# A nanobody against an archaeal nucleotidyltransferase domain protein

The target is a nucleotidyltransferase domain-containing protein from Candidatus Woesearchaeota archaeon.

Target sequence: MVKIHNTKKEIIQLLLSHKNREFTIRNIAQNISIDYKTVHGVMQELIRNNLVHAKKIGQTVLCSINPNEFNEDIFIAELSRRENLLKNKDLSSLYSYFKDIKEPFFILLLFGSYASGKNRKGSDIDLMLITNNENTKEKIKSKIALIPWEIHLTQFNSEEFIAMLKTTEFNVGKEAFYNNIILYGIEDYYRMIQYV

Starting nanobody, numbered sequentially along the chain: EVQLVESGGGVVQPGGSLRLSCVASRILSNNTIMAWYRQTPGNQRDWLATILYGNQKVYADSVKGRFTVSRDNAKNTVYLQMNSLRPEDTALYYCRDPNDDYWGQGTLVTVSS

Predicted starting complex, target first:
């Protein structure tokens, strides 16, 4: 049971970090360093529960995350992705600036190079705030002004973000959708995107 | 001062058209995000349209197909072309960068027969 639960979390973490990529089950097993038979069994459960899309091309099955489906397994994987990010001391310090914000119902995404792990010295930290509340916006901006790093904040309301996801051309909303770590508002994020 | 100035509002009949302008005192570029909003008395401001990085455009469902956002970086101006106007489009119209905290005075559009 512990091995199966850990394997499920690792699969979902991999797929959530690569929402625009398709994998064979063998590719997944190689990426997480877990035996093919164990990964195959867990993948069948994820496909059955509609958390993973599978399509067959000849003899090959290509798998990708269903980016809009949400349950406790997705929530656990998102928490783990955030916890892994916050092992970086600078990002953990940045995260702590926002923990006394009392306004409910905001989504704060880390995206760009820091979310993908491709950051270099001098990279800006890219944050996206999604909120319908001007007070939350003002408080987030106040906190960012105190942070000693270069932060690029982009702000949208939820309708705006949803509209960006529904277009066919690339935009900053899609960039953040495909490549993010959710710092705050995991459940609200998935509630917002469930019908995109 | 460093502000956004909305203009081009007025009185039009239903089915008519108007083009609103938003002149910025700062330099606009394809790296600038600008958005249009409107407000009726007693209500919060509604988002209408945004022009994103690289000139990508997104619209609220209520105005999609009727309104078009565009910009002219040489004139530091963002436009909202409003066609097929309806009485419910009557409002005070605002433009800003979504990241900004301030609002301009707006420009009033009245659609009435």
């Amino acid at each position: 049971m512990v091995k199966i639960h850990n394997t499920k979390k690792e699969i979902i973490q991999l797929l959530l970090s690569h929402k625009n990529r398709e994998f064979t089950i063998r590719n997944i097993a190689q990426n997480i360093s877990i035996d093919y038979k164990t990964v195959h069994g867990v993948m069948q459960e994820l496909i059955r529960n509609n958390l993973v899309h599978a399509k067959k091309i000849g003899q090959t099955v290509l798998c990708s995350i269903n980016p809009n489906e949400f349950n406790e397994d997705i929530f656990i994987a998102e928490l783990s992705r955030r916890e892994n990010l916050l092992k970086n001391k600078d990002l953990s310090s940045l995260y702590s600036y926002f923990k006394d914000i009392k306004e409910p119902f905001f989504i704060l995404l880390l995206f760009g190079s820091y979310a993908s792990g491709k950051n270099r010295k001098g990279s800006d930290i890219d944050l996206m705030l999604i909120t319908n509340n001007e007070n939350t916006k003002e408080k987030i901006k106040s906190k960012i002004a105190l942070i000693p790093w270069e932060i690029h904040l982009t702000q949208f309301n939820s309708e705006e973000f949803i509209a960006m996801l529904k277009t066919t051309e690339f935009n900053v909303g899609k960039e953040a959708f495909y490549n993010n770590i959710i710092l705050y508002g995991i459940e609200d994020y998935y509630r917002m995107i469930q019908y995109v | 001062e460093v502000q956004l100035v909305e203009s081009g509002g007025g009185v039009v009949q239903p089915g008519g058209s108007l083009r609103l302008s938003c002149v910025a005192s700062r330099i606009l570029s394809n790296n600038t995000i600008m958005a249009w909003y409107r407000q009726t008395p007693g209500n919060q401001r509604d988002w209408l349209a945004t022009i994103l990085y690289g000139n990508q455009k997104v619209y609220a469902d209520s105005v999609k197909g009727r309104f078009t956002v565009s910009r002219d970086n040489a004139k530091n101006t963002v436009y909202l072309q409003m066609n097929s106007l309806r009485p419910e489009d009557t409002a005070l119209y605002y433009c800003r960068d979504p990241n900004d905290d301030y609002w301009g005075q707006g420009t009033l559009v009245t659609v009435s027969s």

All structures and outcomes here are computed predictions, and none comes from an experiment.

## 1. L52V and Y59R

The starting nanobody is the reference, the best design so far. In its CDR2, L52V replaces a leucine packed against target Phe156 and Met164, and Y59R a tyrosine that grazes target Ala163. The modelled interface deteriorates sharply, leaving no reliable pose. Valine may be too short, but the two effects cannot be separated. The reference stays.

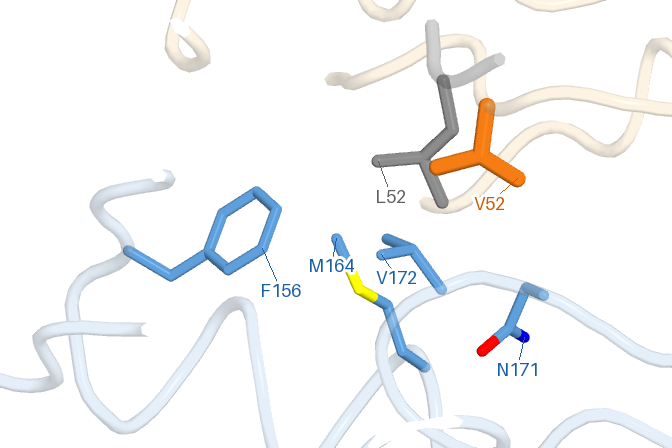
L52V beside target Phe156 and Met164, with the old side chain gray, the new one orange and target residues blue. The close-ups each come from a single predicted structure, whose polar contacts are dashed; only those that persist from model to model count as bonds in the text.

## 2. L52R

L52R alone replaces the leucine resting on target Phe156 and Met164. The result is a large predicted loss, with the binder's placement uncertain. A charged side chain probably suits these nonpolar neighbours poorly, and leucine is retained.

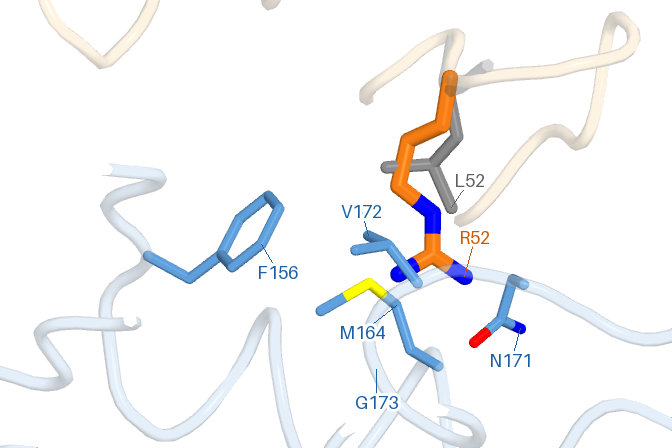
L52R, overlaid on the reference pose, near target Phe156 and Met164.

## 3. N55D

N55D puts a negative charge on CDR2, where Asn55 has no lasting contact with the target. The modelled interaction is essentially unchanged. Aspartate finds no steady partner either, which likely explains the indifference. It is not carried forward.

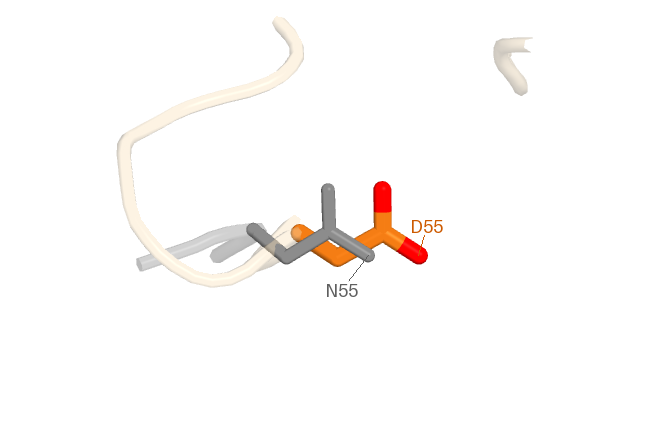
N55D, with no target residue close enough to draw.

## 4. V58Q

Val58 in CDR2 lies against target Ala163 and Met164, and V58Q makes it longer and polar. This design underperforms badly in silico and yields no dependable complex. The helix surface here seems to prefer a compact hydrophobic partner, so valine stays.

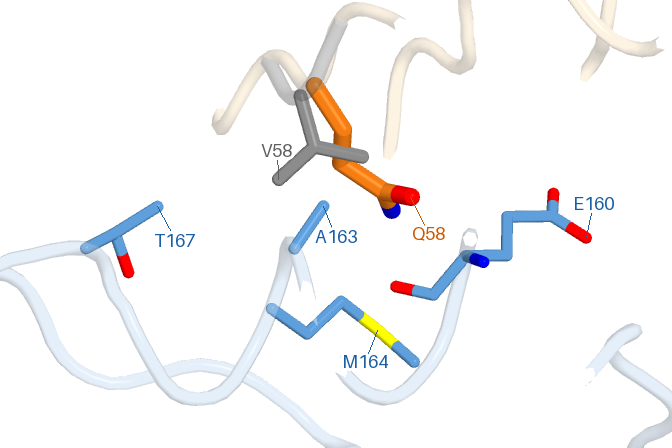
V58Q, overlaid on the reference pose, near target Ala163 and Met164.

## 5. I33V, L52F and P98L

I33V shortens a CDR1 residue touching target Phe156, and L52F enlarges the leucine on target Phe156 and Met164. P98L replaces a CDR3 proline whose backbone hydrogen-bonds to target Lys137.

The modelled interaction gets much weaker, with no trustworthy pose, and the design is dropped. Every new side chain is hydrophobic, so shape or loop geometry may be at issue.

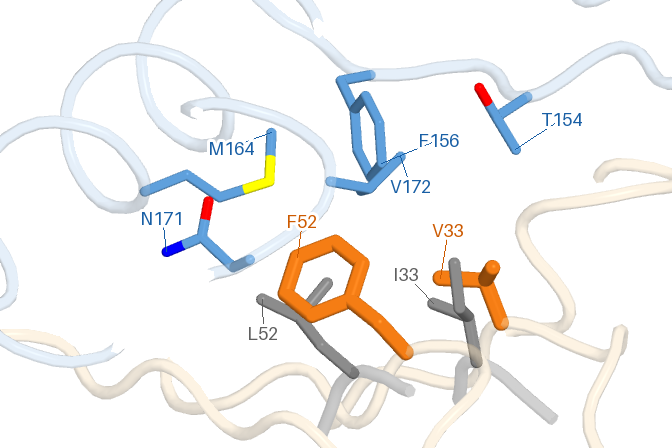
L52F and I33V near target Thr154, Phe156 and Met164.

## 6. L52F, P98L and D101Y

L52F and P98L again alter the contacts with target Phe156, Met164 and Lys137. They are joined by D101Y, which removes a CDR3 salt bridge to target Lys141. Another large predicted loss follows, without a settled pose. Keeping binder Ile33 does not rescue the shared pair, though losing the aspartate could add its own cost. The reference stands.

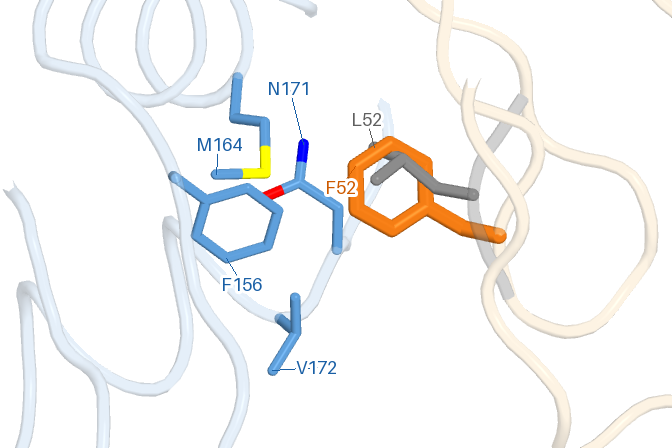
L52F near target Phe156 and Met164.

## 7. L52G and R96V

L52G removes the side chain facing target Phe156 and Met164. R96V replaces a CDR3 arginine that pairs with target Glu134 while sitting near the like charge of target Lys137. The modelled interface deteriorates severely, and neither replacement is kept. No clear pose emerges, plausibly because packing and a salt bridge are given up together.

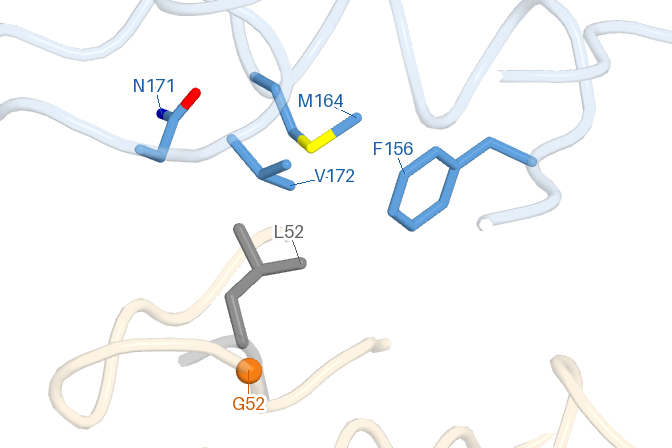
L52G, overlaid on the reference pose, near target Phe156 and Met164.

## 8. V58Y, R96N and P98S

V58Y sets a large ring where valine meets target Ala163 and Met164. R96N removes the charge paired with target Glu134, and P98S changes the residue whose backbone bonds to target Lys137. In silico, the design underperforms by a wide margin and has no credible placement. Crowding, lost charge or a looser CDR3 could each contribute. All three are discarded.

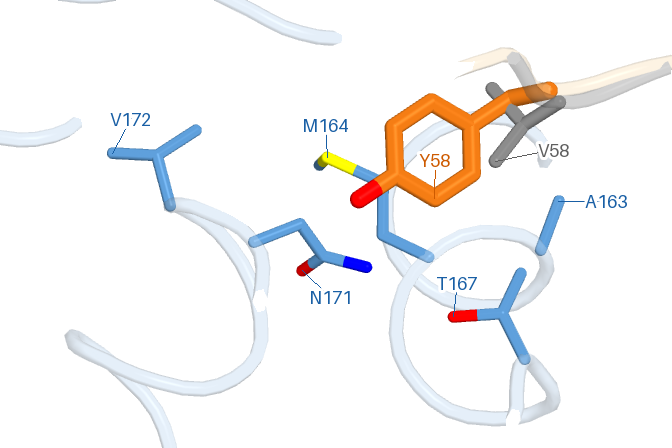
V58Y, overlaid on the reference pose, near target Ala163, Met164 and Thr167.

## 9. L52T

L52T puts a small polar residue in place of the leucine on target Phe156 and Met164. The predicted loss is large, the pose is unresolved, and leucine stays. Since uncharged threonine and charged arginine each cause such a loss alone, the position probably depends on leucine's particular nonpolar fit.

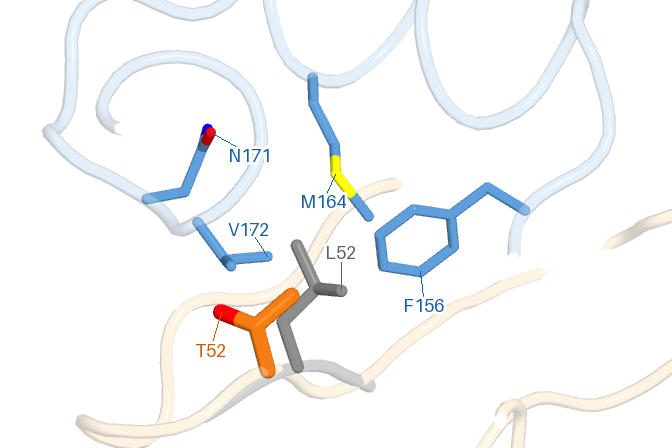
L52T near target Phe156 and Met164.

## 10. L52G, Y59S and D100E

L52G strips away the packing on target Phe156 and Met164, while Y59S shrinks a residue just brushing target Ala163. D100E lengthens a CDR3 residue whose backbone bonds to target Lys137. The modelled interaction becomes far weaker, with no reliable arrangement of the chains. Losing leucine may be explanation enough, so little is learned about the others. The reference holds.

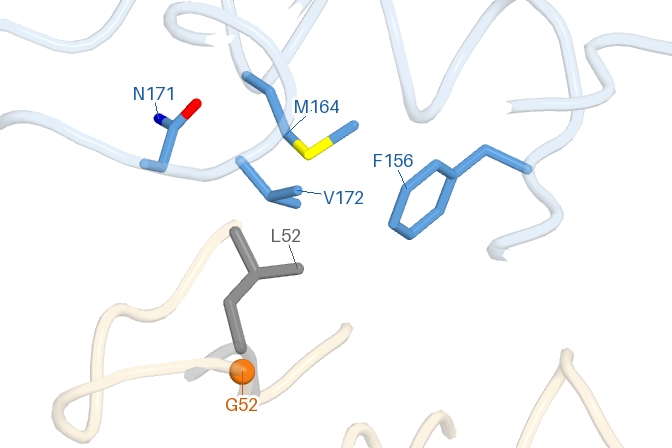
L52G, overlaid on the reference pose, beside target Phe156 and Met164.

## 11. L52Q and D100E

L52Q offers target Phe156 and Met164 an amide instead of leucine, and D100E again changes the backbone partner of target Lys137. The design falls far below the reference in silico and is set aside. Its pose is uncertain, but glutamine's roughly similar size suggests that bulk alone may not suffice at binder position 52.

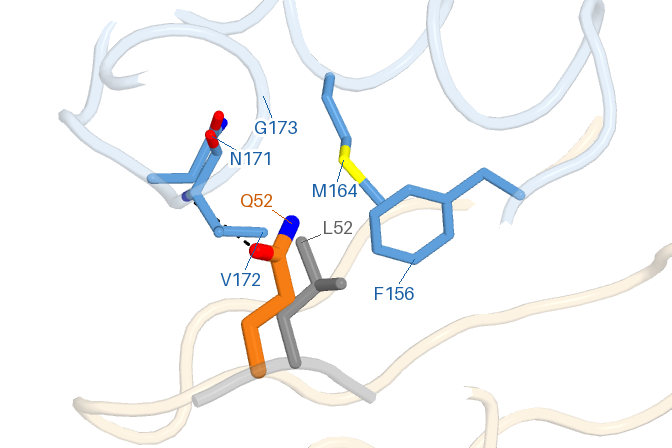
L52Q near target Phe156 and Met164.

## 12. L52K and R96Q

L52K brings a positive charge to target Phe156 and Met164, while R96Q neutralizes the partner of target Glu134. A steep predicted loss leaves the reference in place. With no convincing pose to inspect, the cause could be the misplaced charge, the missing one or both.

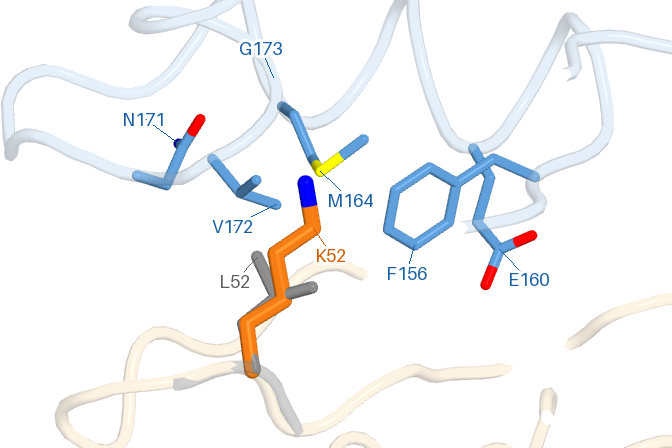
L52K, overlaid on the reference pose, near target Phe156, Glu160 and Met164.

## 13. A35V, Y53G and D100E

A35V enlarges a CDR1 residue that skims target Glu160. Y53G removes a CDR2 ring that packs on target Val172 and hydrogen-bonds to target His152. D100E extends the residue backbone-bonded to target Lys137.

The modelled interface deteriorates greatly, no firm pose remains, and nothing is kept. Binder Leu52 is intact this time, but glycine next door might loosen its loop; the other replacements could matter equally.

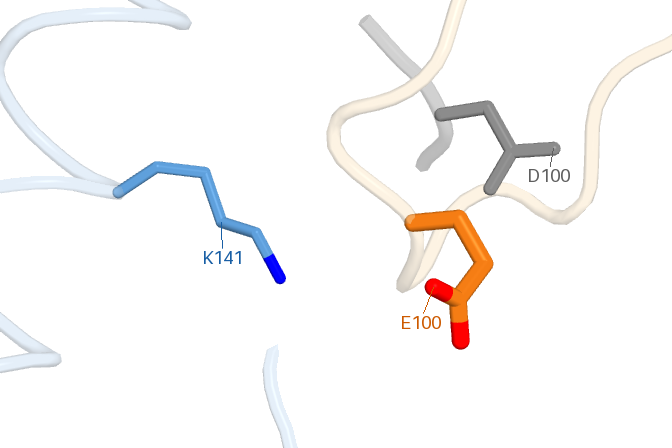
D100E near target Lys141.

## 14. T50M and D101E

T50M replaces a CDR2 threonine that touches and hydrogen-bonds to target Glu160. D101E lengthens the aspartate salt-bridged to target Lys141. The modelled interface improves, and this design becomes the reference.

Met50 packs against target Phe156, Glu160 and Met164, while Glu101 touches target Glu138 and Lys141 without the salt bridge. Binder Tyr37 now hydrogen-bonds to Glu160 and binder Trp47 no longer does. Binder Leu52 leaves Phe156 as binder Pro98 reaches it, and binder Val58 trades Met164 for target Thr167. Broader hydrophobic packing may explain the gain, though neither replacement is tested alone.

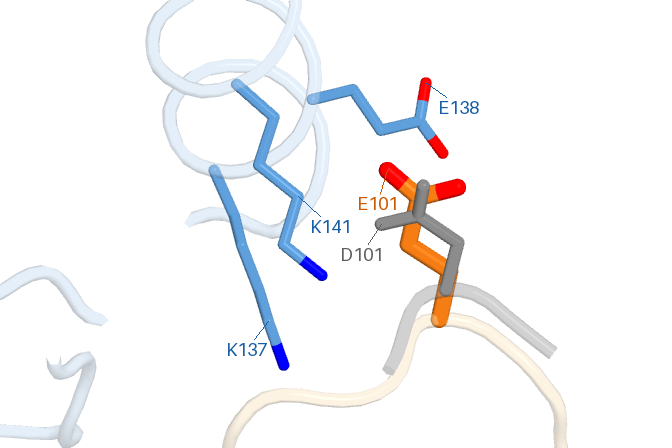
D101E near target Lys137, Glu138 and Lys141.

## 15. L52A and E101T

L52A trims the leucine, which now rests on target Met164 and Asn171. E101T shortens and neutralizes the residue against target Glu138 and Lys141. The modelled interaction gets much weaker and its pose is no longer dependable. Binder Met50 evidently cannot offset these combined changes, so the reference remains design 14.

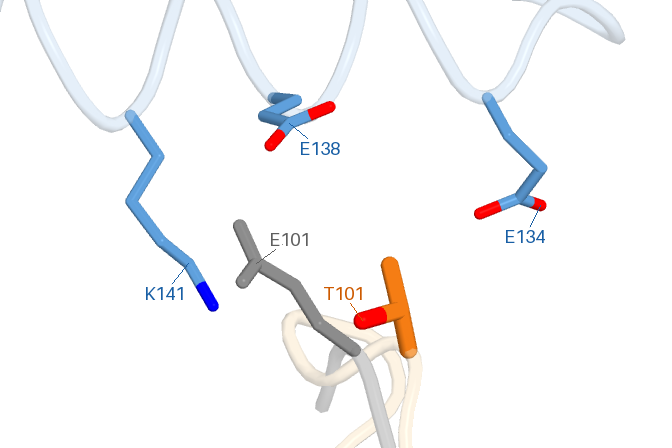
E101T near target Glu134, Glu138 and Lys141.

## 16. P98K

P98K replaces the proline that packs on target Phe156 and bonds through its backbone to target Lys137. The design outperforms the reference in silico and takes its place.

Lys98 keeps the Phe156 packing, forms a salt bridge with target Glu160, and hydrogen-bonds to the backbone of target Gln155, partly through its own backbone. Unlike proline, lysine has a backbone NH to donate, and unlike the leucine and serine tried earlier, it has a charged tip. Binder Asp100 also gains a salt bridge to target Lys141. These additions apparently outweigh the nearby like charge of Lys137 and the hydrogen bonds lost by binder Gln56 and Asn99.

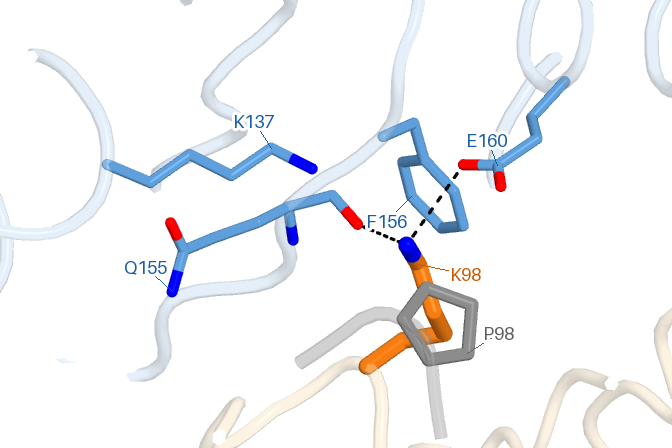
P98K among target Lys137, Gln155, Phe156 and Glu160.

## 17. M50T, Y53R and E101D

M50T replaces the methionine on target Phe156, Glu160 and Met164, and Y53R the tyrosine on target Val172. E101D shortens a glutamate that now touches target Gln155, pairs with target Lys137 and lies near target Glu134. Together they give a predicted gain and become the reference.

Thr50 again hydrogen-bonds to Glu160, while Arg53 only grazes Val172. Asp101 bridges target Lys137 and Lys141, despite target Glu138 nearby. Binder Trp47 regains its bond to Glu160, Leu52 returns to Phe156, and Gln56 bonds to the backbone of target Phe170; binder Ile33 and Tyr37 lose contacts.

Better charge pairing is one possible reason, but no replacement is isolated. Both replacements from design 14 are now reversed, suggesting that their value depends on the surrounding residues.

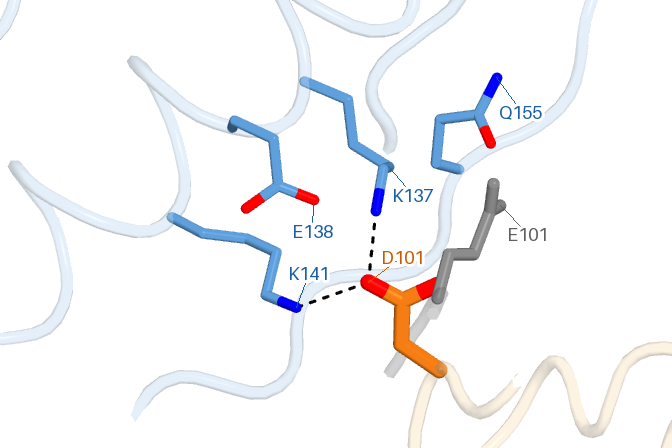
E101D near target Lys137, Glu138, Lys141 and Gln155.

## 18. T50Y, Q56R and V58M

T50Y replaces the hydrogen-bond partner of target Glu160. Q56R replaces a CDR2 glutamine bonded to target Thr167, Asn171 and the Phe170 backbone, and V58M lengthens the valine on target Ala163 and Met164. The predicted loss is large, with no secure pose, and the reference stays. Three bigger side chains may overcrowd this face or break its hydrogen bonds.

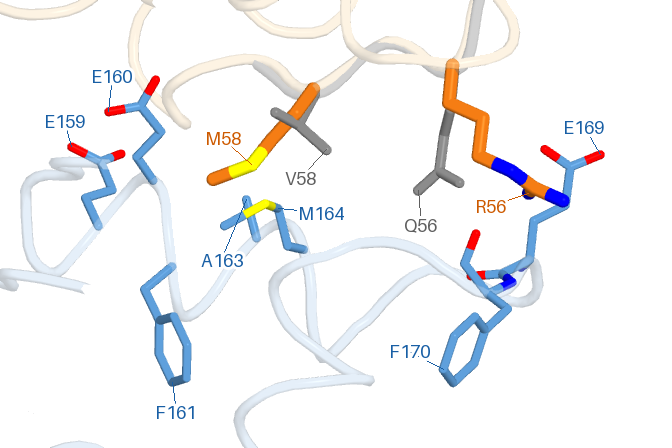
Q56R and V58M, overlaid on the reference pose, near target Ala163, Met164 and Phe170.

## What the predictions favor

Design 17 is the best overall. It differs from the start only by Y53R and P98K, yet far outperforms it in silico, with a confidently modelled interface.

Final sequence: EVQLVESGGGVVQPGGSLRLSCVASRILSNNTIMAWYRQTPGNQRDWLATILRGNQKVYADSVKGRFTVSRDNAKNTVYLQMNSLRPEDTALYYCRDKNDDYWGQGTLVTVSS

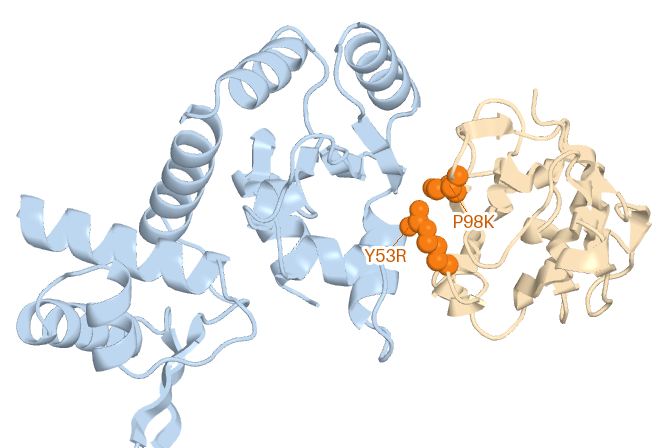
The final complex, with the target pale blue, the binder pale orange and side chains that differ from the start as orange spheres.

The predictions favor closely fitted hydrophobic side chains over target Phe156, Ala163 and Met164: leucine at binder position 52 and valine at 58. Every design replacing either does far worse, although only L52R, L52T and V58Q are tested alone.

Around that patch, they favor complementary polar groups. Binder Trp47, Thr50 and Lys98 converge on target Glu160, and the lysine is the only replacement shown to help by itself. Binder Gln56 hydrogen-bonds to the target loop bearing Thr167 and Asn171, Arg96 pairs with target Glu134, and Asp101 meets target Lys137 and Lys141. Position 55 tolerates aspartate, while the contribution of Arg53 remains unclear.

The models argue most firmly against polar or charged side chains at binder positions 52 and 58. On the weaker evidence of combined replacements, they also discourage resizing those residues or removing the charges at 96 and 101.